Biochemist: The target is a bacterial HD domain-containing protein.

Target sequence: MLGTTPLEARDQLPLLDEVLDFHAAQLGRDFTAYRNHAYRVANLCLAMVTGSDEDERLTRTISLAAAFHDLGIWTDDTFDYLAPSRRLARDWIVTKGCPVDTAEIESMIEQHHKITPFRGEGGRLVEAFRRADWADVSLGILSSGLARDFLRKLHAAFPTAGFHLRLLQLTGKRTLKHPLSPLPMMRF

Starting minibinder: LSHLPPSERRRYFRLRRIAIEYLIIGYQVLVVLKDILDAAGGAENGQEAILRLLADLSDFFRREFGYI

A model of the two together, with the target as the first chain:
Amino acid sequence: MLGTTPLEARDQLPLLDEVLDFHAAQLGRDFTAYRNHAYRVANLCLAMVTGSDEDERLTRTISLAAAFHDLGIWTDDTFDYLAPSRRLARDWIVTKGCPVDTAEIESMIEQHHKITPFRGEGGRLVEAFRRADWADVSLGILSSGLARDFLRKLHAAFPTAGFHLRLLQLTGKRTLKHPLSPLPMMRF
Amino acid sequence: LSHLPPSERRRYFRLRRIAIEYLIIGYQVLVVLKDILDAAGGAENGQEAILRLLADLSDFFRREFGYI
């Protein structure tokens, strides 16, 4: 929970950058927009769970979830990207031997588009990540618990760079092809 | 609703999901318009109208689904 305006944006999340740099060719022209989105989501999630920047395990977990959560859009060329994103995260964590809870990160990815609160056991971080992503895709409107000065700082440090327009374009492409299933990643 | 046959209940929930997804797309459009107006310096009345629509739709989602 944010109590004051002194919170500062974390602009160095090396694990997040490592994942995105590895996938830079696939992200292509969308690299900056997605990186900025991932950084905003990571910062929002960190602010919601502790207001502290001291917990290395939380920072690793949130950095990995943020880096991978939408990545399937580009790696698998699909708007049904939750499963591909989870597989990419799982494979990375296993291959690199990351000291994180793989099932927790997979749940953070799987549930981040849930439109109702996540109530599963041990789900505090899953719910915080879900709220963080909704807050970002709504340009801060859906998270009234966050300080406005902090949100302004995040957007100054990490501009949208057309991310929301890019998502709408992808939505449009999906909707034309599948008008009865325009948002296949939504969870209820 | 519980008095309907199972097949009619499934159809109702499928149609409801589709309607909700299109409402979310409408929200997405408003967010994009706000982002564009913010970047361009924004028409004062246009930004306020978009913010009101986004707030109203956000309250609707909150009431119907708890917390988006």
């Amino acid at each position: 929970m944010l109590g004051t305006t002194p919170l500062e944006a974390r602009d160095q999340l090396p694990l997040l950058d490592e994942v995105l740099d590895f996938h830079a060719a696939q992200l292509g022209r969308d690299f900056t927009a997605y990186r900025n989105h991932a950084y905003r989501v990571a910062n929002l999630c960190l602010a919601m769970v502790t207001g502290s920047d001291e917990d290395e395990r939380l920072t690793r977990t949130i950095s990995l979830a943020a880096a991978f959560h939408d990545l399937g859009i580009w790696t698998d060329d699909t708007f049904d990207y939750l499963a591909p994103s989870r597989r990419l995260a799982r494979d990375w964590i296993v291959t690199k031997g990351c000291p994180v809870d793989t099932a927790e990160i997979e749940s953070m990815i799987e549930q981040h588009h849930k439109i109702t609160p996540f109530r599963g056991e041990g789900g505090r971080l899953v719910e915080a990540f879900r709220r963080a992503d909704w807050a970002d895709v709504s340009l801060g409107i859906l998270s009234s618990g966050l300080a406005r000065d902090f949100l302004r700082k995040l957007h100054a440090a990490f501009p949208t760079a057309g991310f929301h327009l890019r998502l709408l374009q992808l939505t449009g492409k999906r909707t034309l092809k599948h008008p009865l299933s325009p948002l296949p990643m939504m969870r209820f | 609703l519980s008095h309907l046959p199972p097949s009619e209940r499934r159809r109702y929930f499928r149609l409801r999901r589709i309607a909700i997804e299109y409402l979310i797309i409408g929200y997405q459009v408003l967010v994009v318009l706000k982002d564009i107006l913010d970047a361009a310096g924004g028409a004062e009345n246009g930004q306020e109208a978009i913010l009101r629509l986004l707030a109203d739709l956000s309250d609707f989602f909150r009431r119907e689904f708890g917390y988006i």

Structural biologist: All the structures and binding effects we discuss are computed predictions, not measurements.

Biochemist: What does p.Glu21Gln + p.Ile24Leu + p.Ile68Gln do to the binder?

Structural biologist: Computed binding hardly changes, so the starting design remains our template. Gln21 keeps glutamate's hydrogen bond to the Leu183 backbone (residues numbered above 100 are the target's). Leu24 adds contacts with Ile115 and Trp134, while Gln68 gives up isoleucine's packing against Trp134 and Leu142, perhaps cancelling any gain.

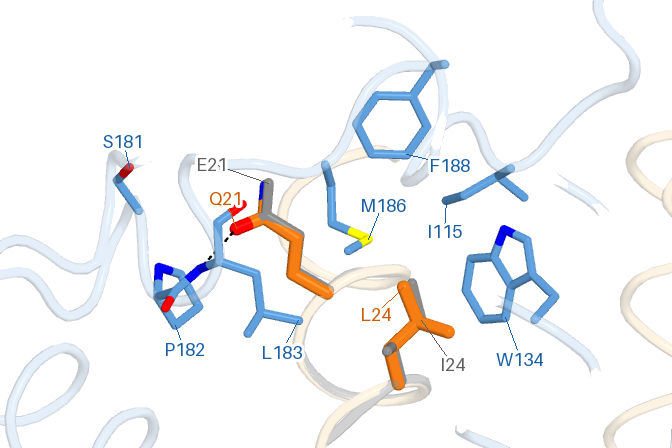
Substitutions p.Glu21Gln + p.Ile24Leu near Trp134 and Leu183, with old side chains gray, new ones orange and target residues blue. Only one of the repeated predictions is pictured each time, with dashes for its possible hydrogen bonds; the description keeps to bonds found in a majority of the models.

Biochemist: And p.Glu21Gln + p.Ala55Ile + p.Tyr67Leu?

Structural biologist: The modelled interaction gets stronger, and this mutant becomes the template. In the binder's tail, Leu67 settles against Ile115 and Trp134, where tyrosine only skimmed the surface. That hydrophobic fit is the likeliest cause, since Gln21 preserves existing contacts and Ile55 merely grazes Ile141.

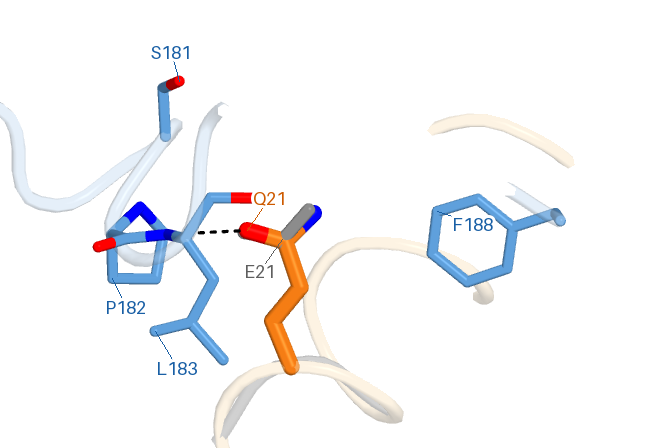
Substitution p.Glu21Gln beside target Pro182 and Leu183.

Biochemist: How about p.Arg17Tyr + p.Ile24Leu + p.Tyr27Phe?

Structural biologist: It scores below the template. Along the first helix, Tyr17 trades packing against Phe188 for a hydrogen bond to the Met186 backbone, Leu24 adds Trp134, and Phe27 stays against Ser138. Leaving Phe188 may be the cost.

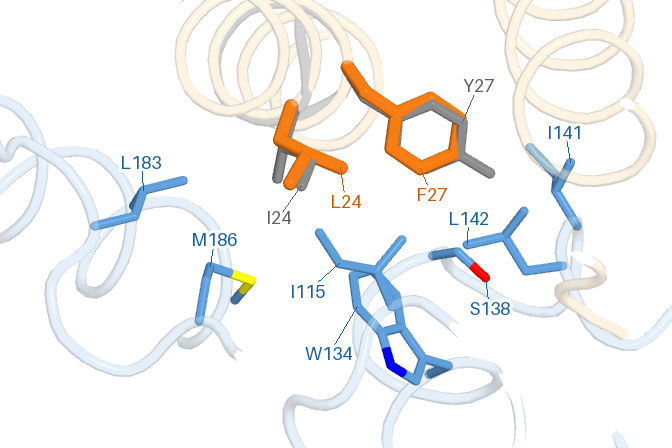
Substitutions p.Ile24Leu + p.Tyr27Phe near target Trp134 and Ser138.

Biochemist: What happens with p.Ile20Leu + p.Gln21Trp + p.Val32Asn?

Structural biologist: Computed binding goes down. Leu20 and Trp21 reach more hydrophobic surface, but position 21 loses its hydrogen bond to Leu183. Asn32 bonds to the backbones of His164 and Leu165, yet a polar amide may suit this leucine-lined patch less than valine does.

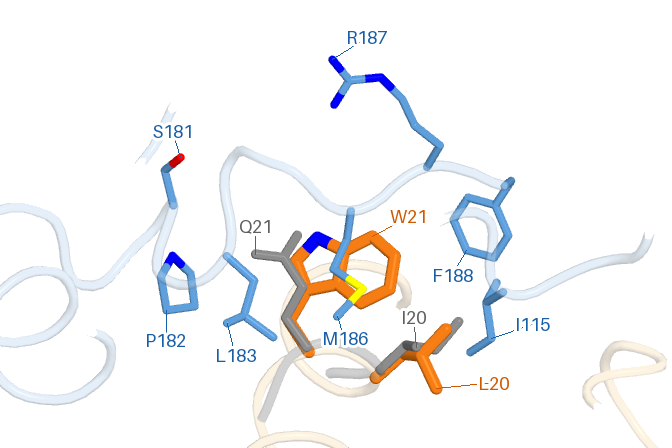
Substitutions p.Ile20Leu + p.Gln21Trp near target Leu183 and Phe188.

Biochemist: And p.Arg17Glu + p.Gln28Met + p.Ile55Asp + p.Leu67Phe?

Structural biologist: This is expected to reduce affinity. Met28 lacks glutamine's hydrogen bonds to Thr171 and the Leu167 backbone, and Phe67 loses leucine's close fit against Ile115 and Trp134. Either could matter, whereas positions 17 and 55 keep their partners.

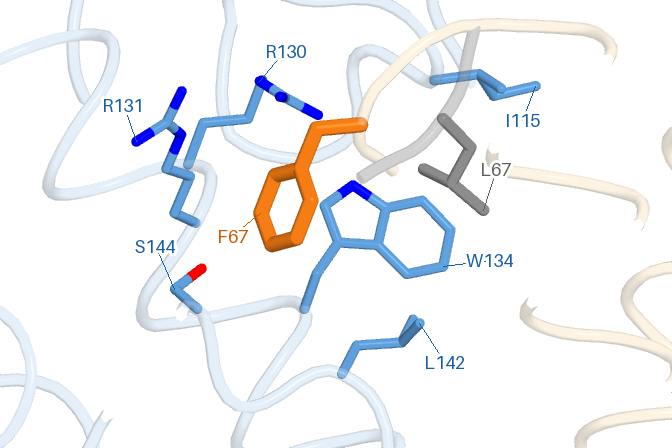
Substitution p.Leu67Phe with target Ile115, Trp134 and Leu142.

Biochemist: What about p.Arg17Phe + p.Ile18Trp + p.Ile20Leu + p.Leu67Phe?

Structural biologist: It scores level with the template, which stays. Phe17 spreads over Ile115 and the target's C-terminal residues, Trp18 hydrogen-bonds to the Pro179 backbone, Leu20 gains Ile115, and Phe67 gains Leu142. The contacts don't explain why these additions bring no benefit.

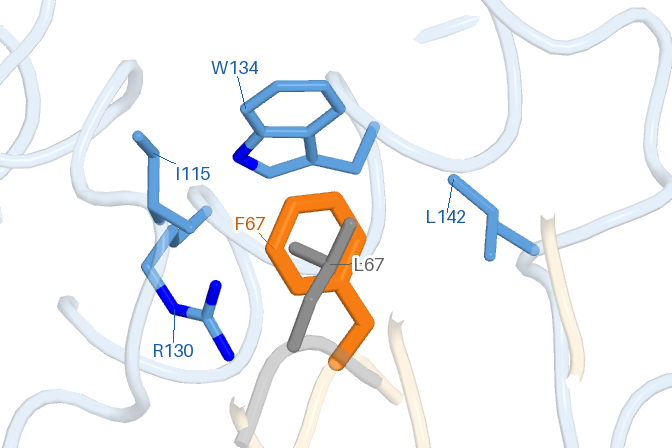
Substitution p.Leu67Phe among target Ile115, Arg130, Trp134 and Leu142.

Biochemist: How does p.Tyr27Ser + p.Val32Phe + p.Leu51Val fare?

Structural biologist: The modelled interaction gets weaker. The small Ser27 no longer reaches Ser138. Phe32 and Val51 keep their neighbours, but Gln28 loses its hold on Leu167 and Leu168, possibly because the bulky Phe32 ring crowds that patch.

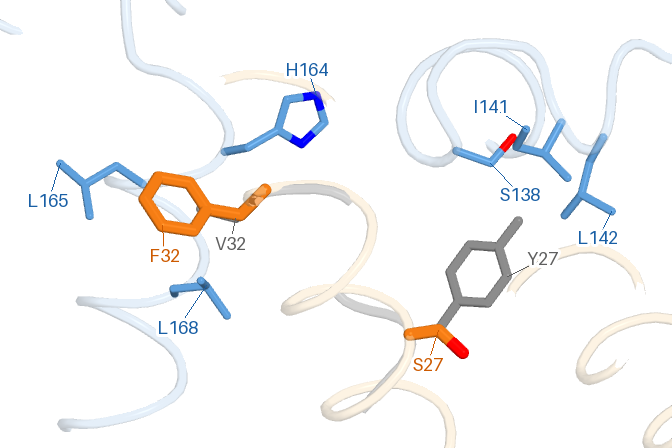
Substitutions p.Tyr27Ser + p.Val32Phe near target Ser138, His164 and Leu168.

Biochemist: And p.Arg17Val + p.Val29Tyr + p.Asp35Leu?

Structural biologist: Predicted binding is about the same, so none is kept. Val17 still meets Phe188, while Tyr29 only brushes Leu168. Leu35 exchanges aspartate's hydrogen bond to Thr160 for packing against Leu139 and His164, which may compensate.

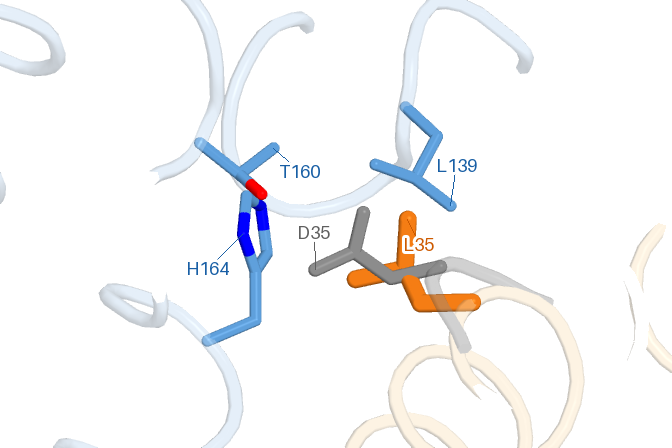
Substitution p.Asp35Leu beside target Leu139, Thr160 and His164.

Biochemist: What comes of p.Arg17Glu + p.Gln21Glu + p.Tyr27Phe + p.Asp35Glu?

Structural biologist: The set is predicted to weaken binding. Every substituted position retains its contacts, though Lys34 slips off Leu139, so there is no clear explanation. Glu17 and Glu21, a helical turn apart, might repel each other.

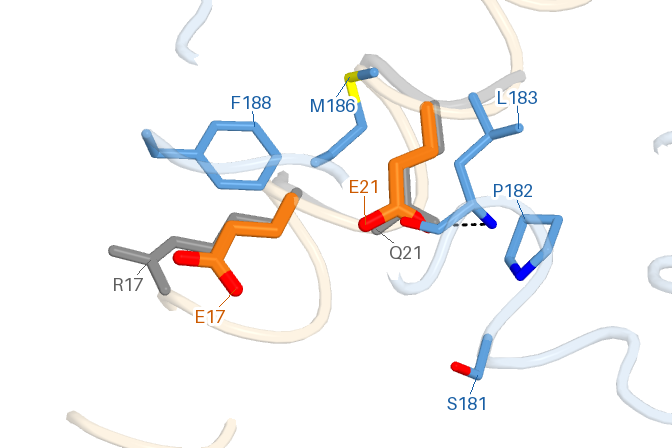
Substitutions p.Arg17Glu + p.Gln21Glu near target Leu183 and Phe188.

Biochemist: And p.Arg17Glu + p.Asp35Glu + p.Leu67Phe?

Structural biologist: Computed binding holds steady, and the template is unchanged. Glu17 stays against Phe188 and Glu35 bonds to Thr160, while Phe67 loses Trp134. Both glutamates seem tolerable here, which points to position 21 or 27, or the combination, for the previous decline.

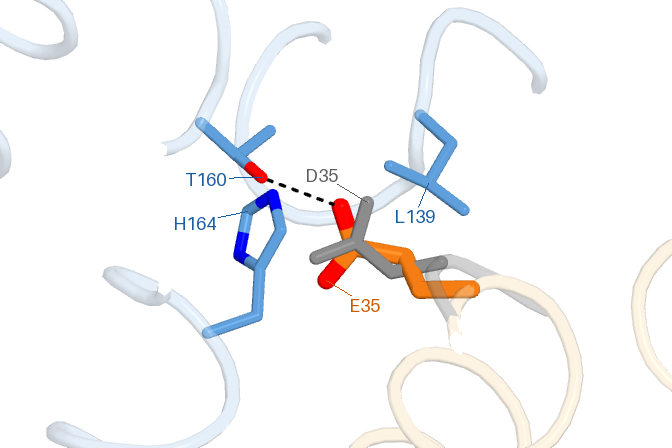
Substitution p.Asp35Glu beside target Thr160 and His164.

Biochemist: What does p.Tyr22Ile + p.Lys34Leu + p.Gly66Ile do?

Structural biologist: It leaves expected affinity much as it was and isn't carried forward. Ile22 loses tyrosine's packing against Thr175 and Pro182 and its bond to the Pro179 backbone, while Leu34 and Ile66 gain no partners. The Tyr22 contacts may therefore be dispensable.

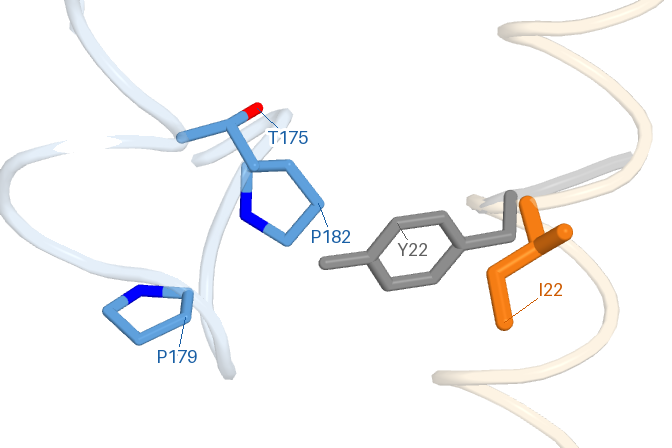
Substitution p.Tyr22Ile with target Thr175, Pro179 and Pro182.

Biochemist: How about p.Ile25Met + p.Tyr27Met + p.Leu67Val?

Structural biologist: This mutant scores below the template. Met25 swaps Leu183 for Thr175, and the shorter Val67 loses Trp134, although Met27 picks it up. Gln28 again parts from Leu167 and Leu168, suggesting that its placement matters.

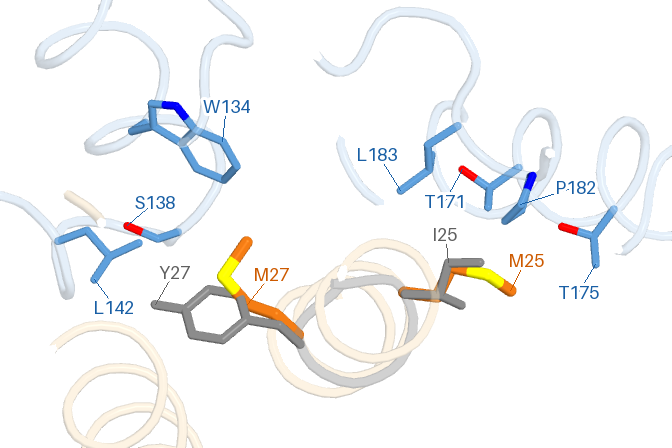
Substitutions p.Ile25Met + p.Tyr27Met near target Trp134, Thr171 and Leu183.

Biochemist: And p.Tyr27Phe + p.Phe61Leu + p.Ile68Gln?

Structural biologist: Computed binding goes up, giving a new template. Where isoleucine made only glancing contact, Gln68 lies against Pro117, hydrogen-bonds to Arg131 and pairs backbone to backbone with Ile115. Phe27 adds Ile141, and Leu61 stays off the interface. Anchoring the tail probably helps, but Gln68 made no such bonds in the first mutant, so it may depend on neighbours such as Leu67.

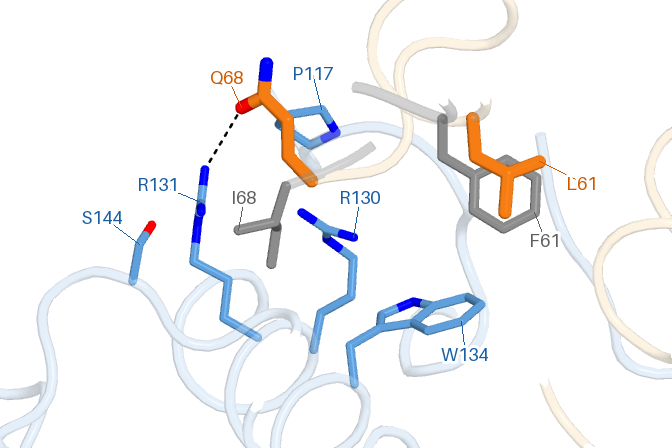
Substitutions p.Phe61Leu + p.Ile68Gln with target Pro117, Arg130 and Arg131.

Biochemist: What happens with p.Gly26Ala + p.Asp35Glu + p.Gly66Arg + p.Gln68Val?

Structural biologist: The modelled interaction weakens. Val68, whose side chain cannot hydrogen-bond, loses all of glutamine's contacts. Ala26 and Arg66 engage little or nothing and Glu35 keeps Thr160, so the released tail is the likely cause.

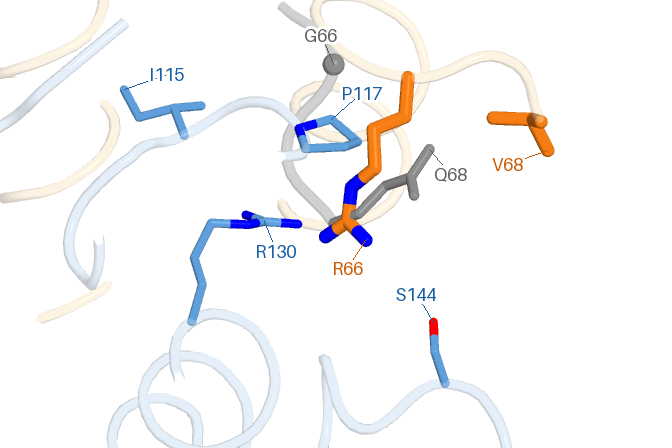
Substitutions p.Gly66Arg + p.Gln68Val near target Ile115 and Pro117, with the old binder overlaid on the new pose.

Biochemist: And p.Arg17Phe + p.Ile20Leu + p.Ile24Leu + p.Leu51Glu?

Structural biologist: This is expected to enhance affinity and becomes the template. Phe17 adds Met186, Leu20 keeps its partners, and Leu24 adds Trp134 and Met186, though Gln68 loses its Arg131 bond. On the second helix, Glu51 rests against Ile141 and forms a salt bridge with Arg148. The other three substitutions appeared in earlier mutants that brought no gain, making the charge pair a plausible cause, but nothing isolates it.

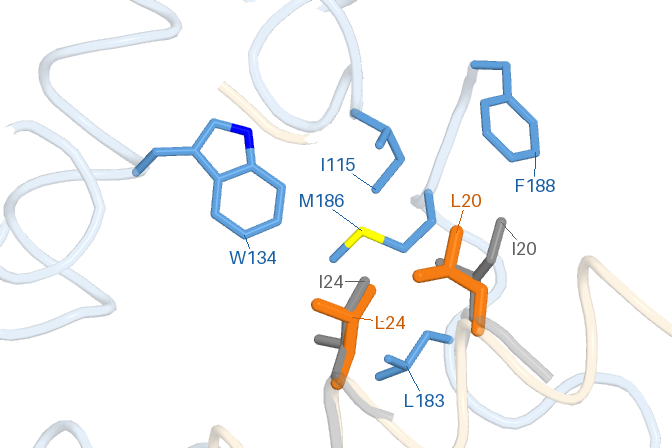
Substitutions p.Ile20Leu + p.Ile24Leu near target Trp134, Met186 and Phe188.

Biochemist: What about p.Phe27Ile + p.Asp35Ile + p.Glu51Lys + p.Leu67Phe?

Structural biologist: Computed binding goes down sharply. Lys51 loses Ile141 and the salt bridge, and may be repelled by Arg148. Ile27 loses Ser138 and Ile141, and Ile35 gives up the Thr160 bond. Phe67 keeps its partners, but Gln68's backbone bond to Ile115 disappears. Several losses probably add up.

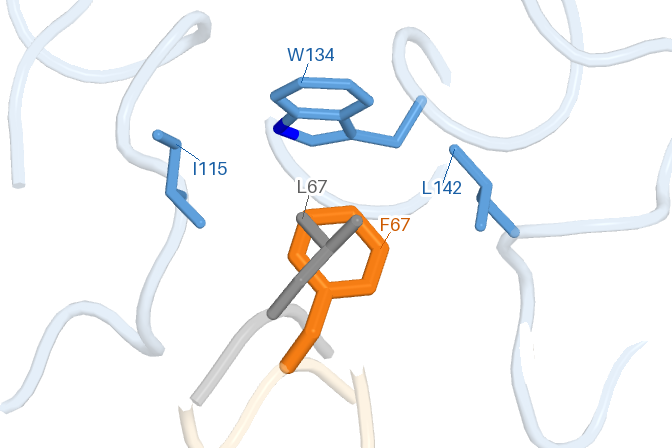
Substitution p.Leu67Phe against target Ile115, Trp134 and Leu142.

Biochemist: Which design is best overall?

Structural biologist: The fifteenth mutant, which scores far above the start and has a confidently predicted interface. It carries p.Arg17Phe + p.Ile20Leu + p.Glu21Gln + p.Ile24Leu + p.Tyr27Phe + p.Leu51Glu + p.Ala55Ile + p.Phe61Leu + p.Tyr67Leu + p.Ile68Gln.

Its sequence: LSHLPPSERRRYFRLRFIALQYLLIGFQVLVVLKDILDAAGGAENGQEAIERLLIDLSDFLRREFGLQ

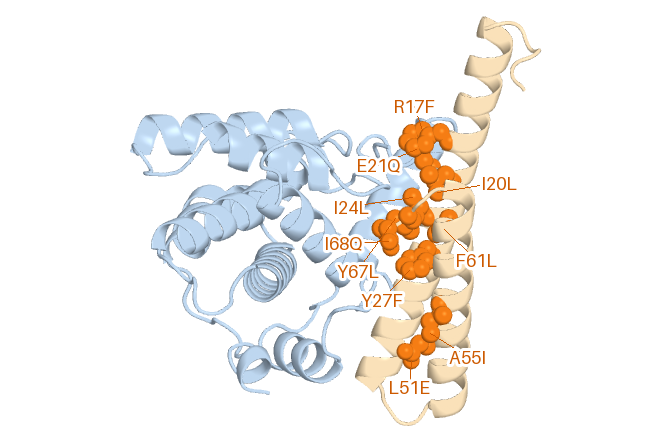
The whole final complex, with the target pale blue, the binder pale orange and side chains that differ from the start as orange spheres.

Biochemist: So what does this target want from a binder?

Structural biologist: The predictions favor a largely hydrophobic face on the first helix. Phe17 and Leu20 cover Phe188, Leu24 and Ile25 meet Leu183, Phe27 lies against Ser138, Ile141 and Leu142, and the compact Val31 and Val32 sit by His164. Among them belong hydrogen-bonding side chains: Gln21 for the Leu183 backbone, Gln28 for Thr171 and the Leu167 backbone, and the more replaceable Asp35 for Thr160.

Elsewhere they favor an acid at 51 facing Arg148, aliphatic residues at 54 and 55 against Ile141, leucine at 67 against Ile115 and Trp134, and glutamine at 68 holding the tail beside Pro117.

The warnings are inferences, since substitutions always came in groups. The predictions argue against positive charge at 51, non-aromatic residues at 27, bulky or polar ones at 32, valine at 67 or 68, and anything that disrupts the hydrogen bonds of Gln21 or Gln28.